A nanobody against Schistocephalus solidus riboflavin kinase

The surface we are covering on riboflavin kinase from Schistocephalus solidus takes in a helix with exposed hydrophobic side chains, strands of mixed polarity and several loops, one rich in glycine. Everything said here about binding is inferred from computed structures, with no measurement behind it.

Here is the target: MMPAFGCILRATGKVVRGFGRGSKELGTPTANMSEDVIEKLPSTMPTGVYAGWAQVDDGPVYKMVMSLGWNPFYKNKRKSLEVHILHEFPEDFYDSRMQIVVLTFLRDERNFGSLGDLIAAIGTDIKQASAFLDEPECIEWKKDPIFWTSQ

And here is the starting nanobody: DVQLVESGGGSVQAGGSLRLSCAASGRTVHTYIMAWFRQAPGKEREFVVAIAWIFRLRSYADSVKGRFTISVDNAKDTVYLQMNSLKPEDTAVYYCAAAKVGLGKVNSYTYWGLGTQVTVSS

Numbering runs sequentially along each chain, without an antibody scheme. At the start, CDR1 lies by target Arg17 to Phe19, CDR2 follows target Arg110 to Phe112 beside the helix, and CDR3 reaches target Glu25 and Ile122. Each mutant is made from the best design so far, the template.

We begin with H30S, G104T and K105D, and computed binding goes down. Binder His30 hydrogen-bonds to target Glu82, whereas the shorter serine only rests against target Thr30. Positions 104 and 105 make little or no contact, so that lost bond is a plausible cause.

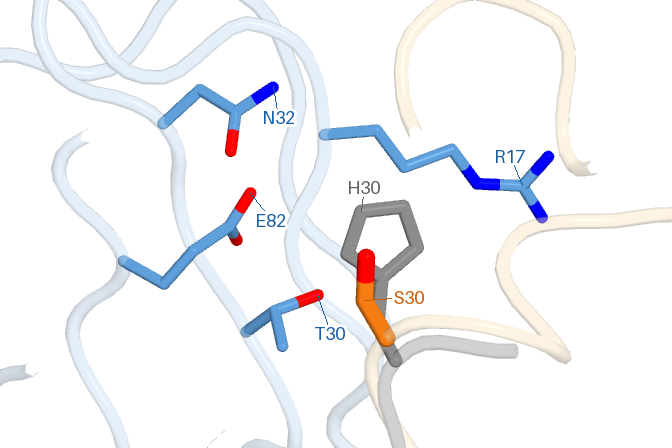
H30S beside target Thr30 and Glu82, with the old side chain gray, the new one orange and target residues blue. In every panel, a dashed line is a polar contact in that particular model; the text follows the consensus of the predictions, so the two can differ.

R58I, G104E and N107D give a far poorer predicted binder, with no reliable placement on the target. Isoleucine cannot keep binder Arg58's salt bridge to target Glu109, and all three mutations shift the charge toward negative, which may contribute.

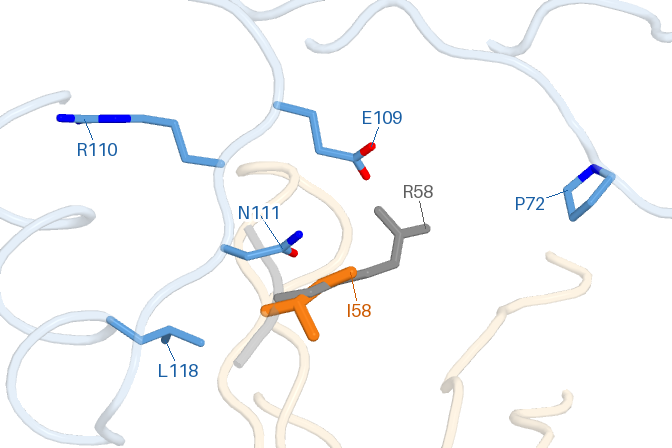
R58I with target Glu109, Arg110 and Asn111.

With G26R, F55L and K100H, computed binding falls sharply and the pose is uncertain. In the template, Phe55 lies against target Ile122 and Ile126, and Lys100 pairs with target Glu25. Disturbing either could be costly.

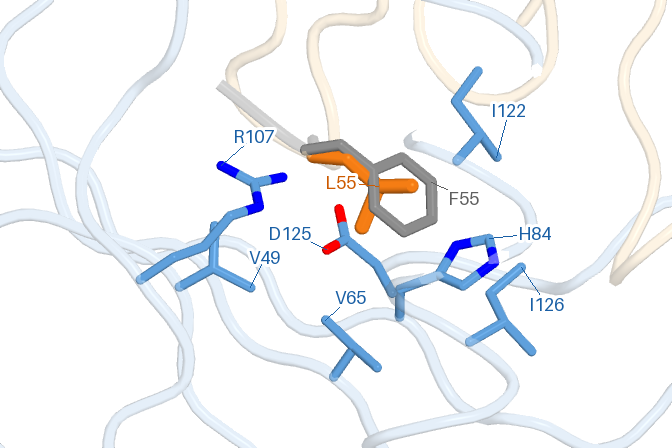
F55L among target Ile122, Asp125 and Ile126.

Y32R, L57T and K100A are predicted to impair binding. Binder Arg32 takes over Lys100's salt bridge to target Glu25, but the small, polar Thr57 loses leucine's contacts with target Arg107, Ala121 and Ile122. Thinner packing is a likely reason.

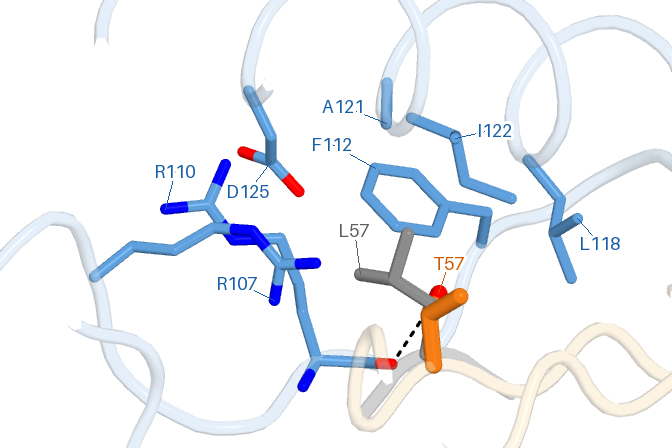
L57T near target Phe112, Leu118 and Ile122.

R56L, V101L and G104T are predicted to improve binding. Binder Leu56 gives up a salt bridge to target Glu109 but keeps the backbone bond to target Arg110 and sits against target Gly48, Val49 and Ser67. A compact nonpolar side chain may suit that spot, although Leu101, which keeps valine's contact with target Ile122, could also help. All three mutations enter the template.

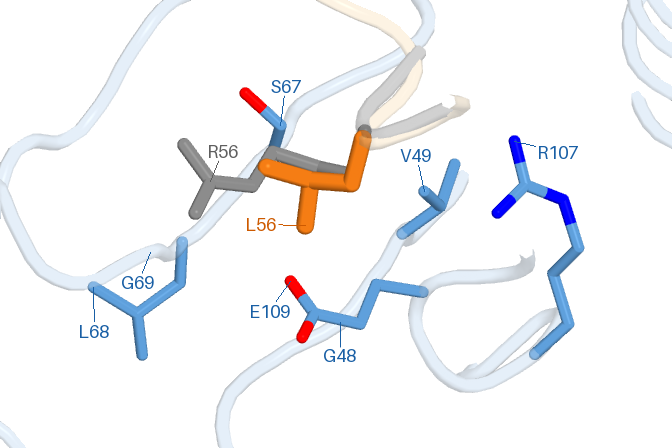
R56L beside target Gly48, Val49, Ser67 and Glu109.

Next come G26W, A52K and W53F, and computed binding drops steeply, leaving no trustworthy pose. The template's Ala52 just brushes target Leu118 and Ile122, where a long, charged lysine probably fits badly, though the other mutations may share the blame.

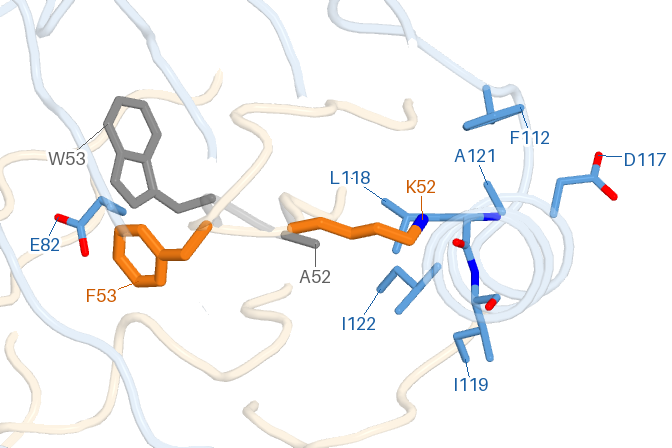
A52K and W53F laid onto the template's pose, near target Glu82, Leu118 and Ile122.

I54L with L57P makes a much poorer predicted binder, again without a dependable pose. Binder Leu57 nestles against target Phe112 and the helix, between two residues that hydrogen-bond to the target's backbone. Proline may distort that stretch.

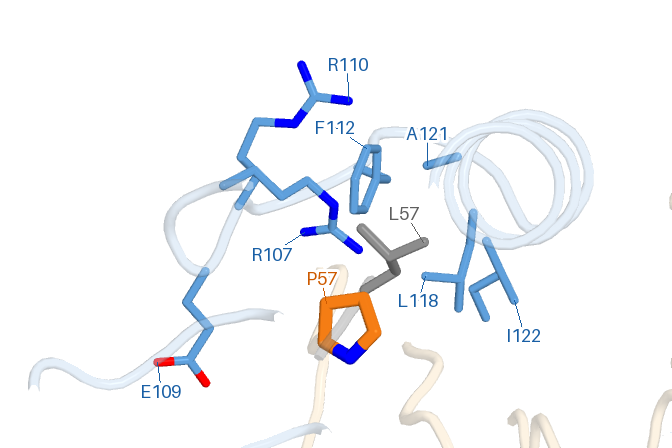
L57P with target Arg110, Phe112 and Leu118.

With T28S and L103V, computed binding goes up. Binder Thr28 has no lasting contact, but serine hydrogen-bonds to target Arg17 and pairs backbones with target Phe19. Val103 loses leucine's contacts with target Leu86 to Glu88, so the gain plausibly comes from CDR1, though neither mutation is tested alone. Both join the template.

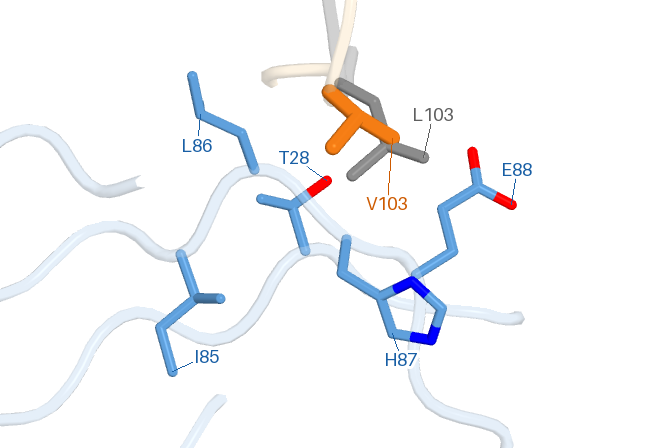
L103V near target Leu86, His87 and Glu88.

L56F and L101I yield a poorer predicted binder. Binder Phe56 trades target Val49 for Leu68 and Gly69, while residue 101 shifts from target His84 to Ile122. These exchanges don't clearly explain the decline.

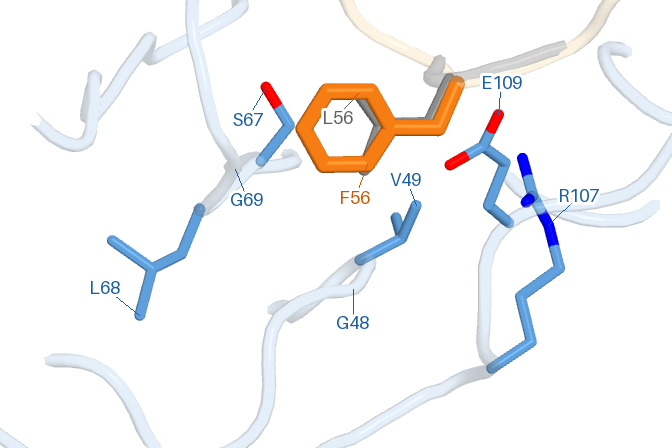
L56F among target Val49, Leu68 and Gly69.

S28T, L56R and R58S are predicted to impair binding severely. Binder Thr28 loses serine's hydrogen bonds to target Arg17 and Phe19. Arg56 regains its salt bridge to target Glu109 and Ser58 bonds to target Asn111, but these polar additions evidently don't compensate.

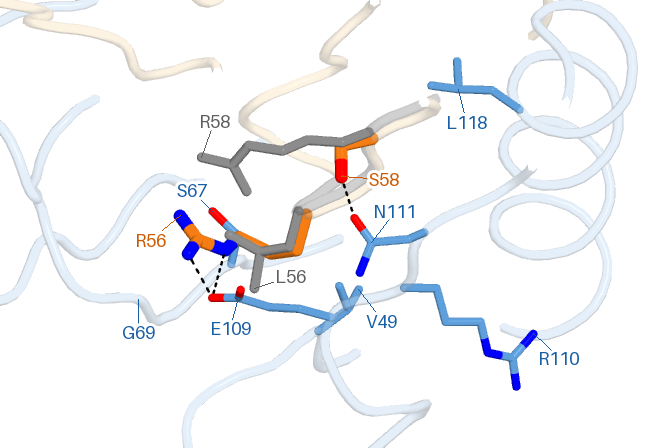
L56R and R58S beside target Glu109, Arg110 and Asn111.

Computed binding also goes far down with S28K and I54P. Binder Lys28 only grazes target Phe19. Pro54 loses isoleucine's contacts with target Glu82, Val83 and His84, along with a backbone bond to target Ser67, so two parts of the interface loosen together.

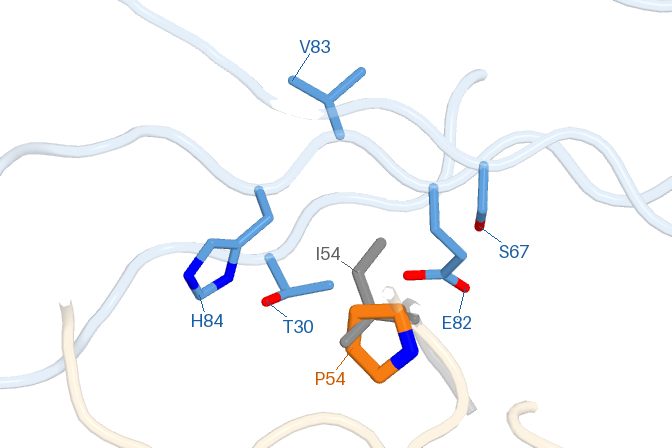
I54P with target Ser67, Glu82, Val83 and His84.

I33V and L101S make a far poorer predicted binder. Binder Val33 keeps target Leu118 but no longer reaches Ile122, and Ser101 leaves target His84. The lost hydrophobic bulk may unsettle the fit, since Ser28 also sheds its hydrogen bonds.

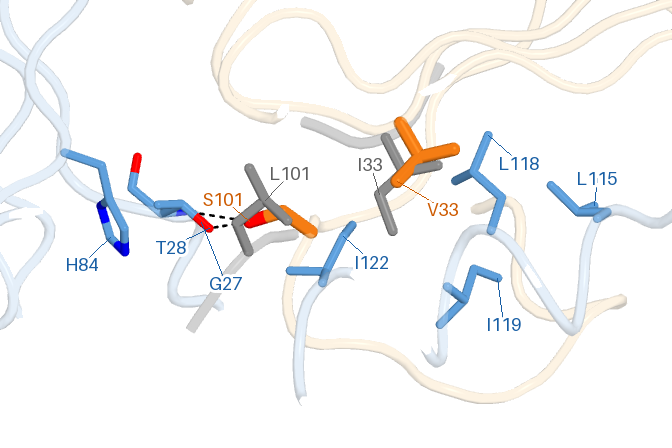
I33V and L101S near target His84, Leu118 and Ile122.

When T31P accompanies I54P, computed binding plunges. Binder Pro31 still touches target Phe19, but Pro54 again retains only target Thr30, and Ser28's bonds disappear. Seeing the same losses twice suggests that proline's constrained backbone is ill suited to position 54.

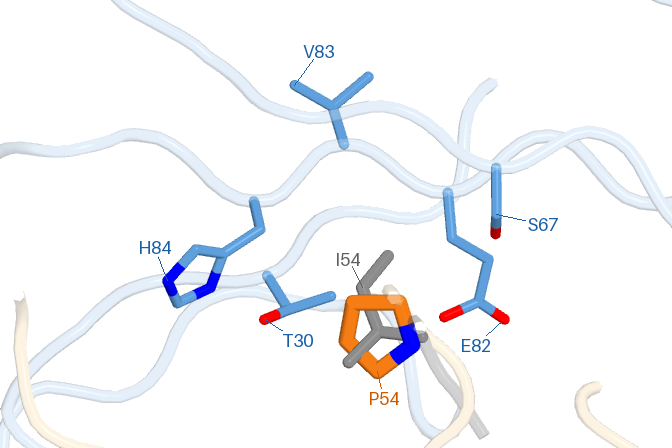
I54P beside target Thr30, Ser67 and His84.

A50L and F55Y are predicted to impair binding greatly, and no convincing pose emerges. The template's Phe55 is surrounded by target Val65, His84 and the helix, perhaps leaving no room for a hydroxyl. Leucine at 50 could equally crowd target Leu115 and Leu118.

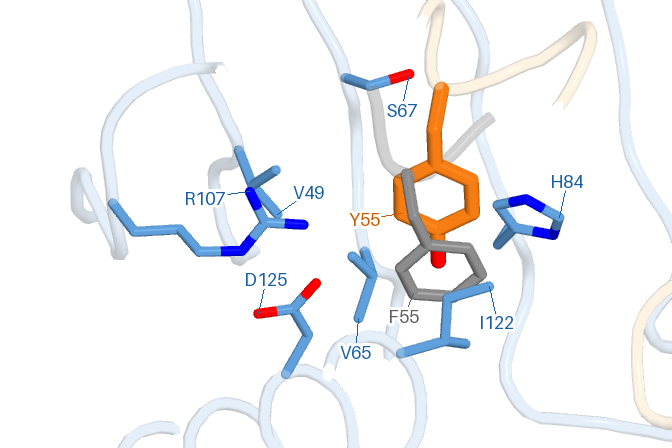
F55Y among target Val65, His84 and Ile122.

I54L with L57V lowers computed binding. Binder Leu54 keeps the bond to target Ser67 but loses target Val83, and Val57 gives up target Arg107, Arg110 and Ala121 while gaining Ile122. Both remain hydrophobic, so shape seems to matter too.

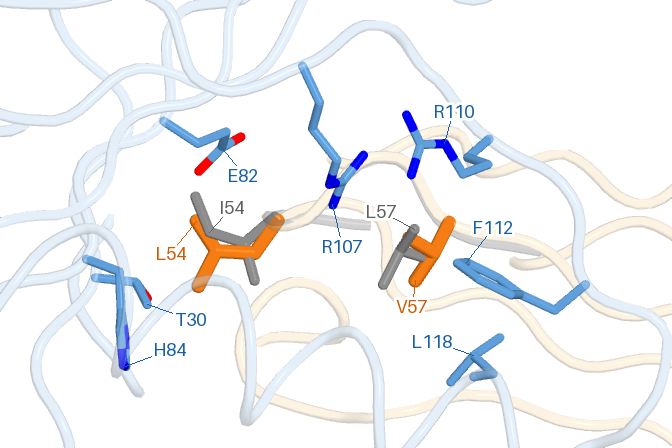
I54L and L57V with target Glu82, His84, Phe112 and Leu118.

T31I and L56F produce a much poorer predicted binder. Binder Phe56 keeps leucine's contacts, but residue 31 moves from target Phe19 to Leu26, and its neighbours lose bonds to the backbone of target Gly18 and Phe19. That points tentatively to CDR1.

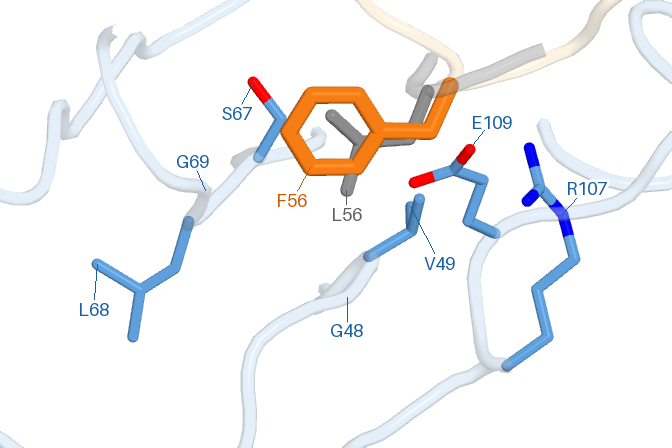
L56F near target Gly48, Val49 and Ser67.

S28Y and V106L are predicted to impair binding. Binder Tyr28 spreads along target Arg17 to Arg21 without serine's hydrogen bonds, and Leu106 loses valine's contact with target Ile119. Broader contact with the loop apparently fails to offset these losses.

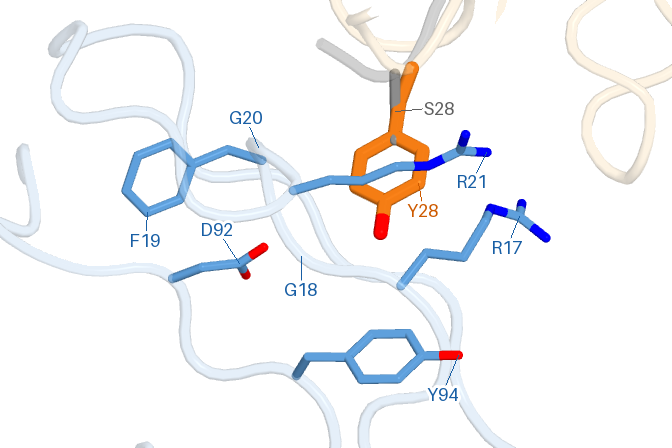
S28Y along target Arg17 to Arg21.

With R27I, S28T and S59D, computed binding goes down sharply. Binder Ile27 loses all of arginine's contacts, including a salt bridge to target Glu25, and Thr28 again lacks serine's bonds. Asp59 hydrogen-bonds to the backbone of target Gly113 to Leu115, so the damage more likely lies in CDR1.

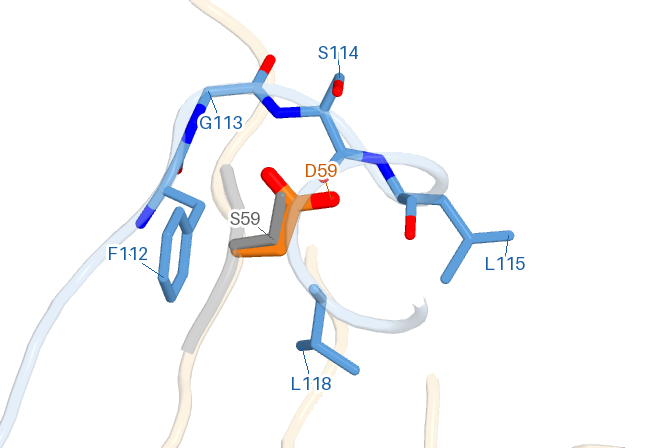
S59D beside target Gly113, Ser114 and Leu115.

The best design overall carries T28S, R56L, V101L, L103V and G104T, and it is a far better predicted binder than the start, with a confidently modelled interface.

Its sequence is: DVQLVESGGGSVQAGGSLRLSCAASGRSVHTYIMAWFRQAPGKEREFVVAIAWIFLLRSYADSVKGRFTISVDNAKDTVYLQMNSLKPEDTAVYYCAAAKLGVTKVNSYTYWGLGTQVTVSS

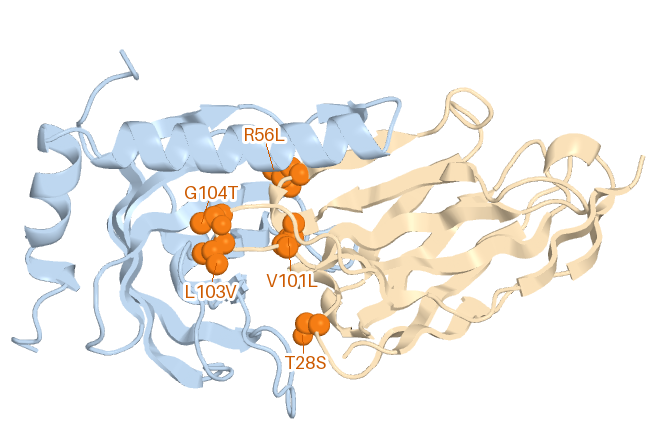
The final complex, with the target pale blue, the binder pale orange and side chains that differ from the start as orange spheres.

So what does this target want? Because the mutations come in groups, each preference is an inference. The predictions favor a hydrophobic CDR2, with Ile54 on the target's strands, Phe55 and Leu57 against its helix, leucine at 56, and a backbone free to pair with target Arg110 and Phe112. Binder Ile33, Leu101 and Val106 add nonpolar support.

At the target's glycine-rich loop, the predictions favor polar partners: arginine at binder position 27, a small serine at 28, histidine at 30 and threonine at 31. They argue against proline at 54 or 57, bulk at 50 or 52, an aromatic ring at 56, and trimming the side chains that meet the helix.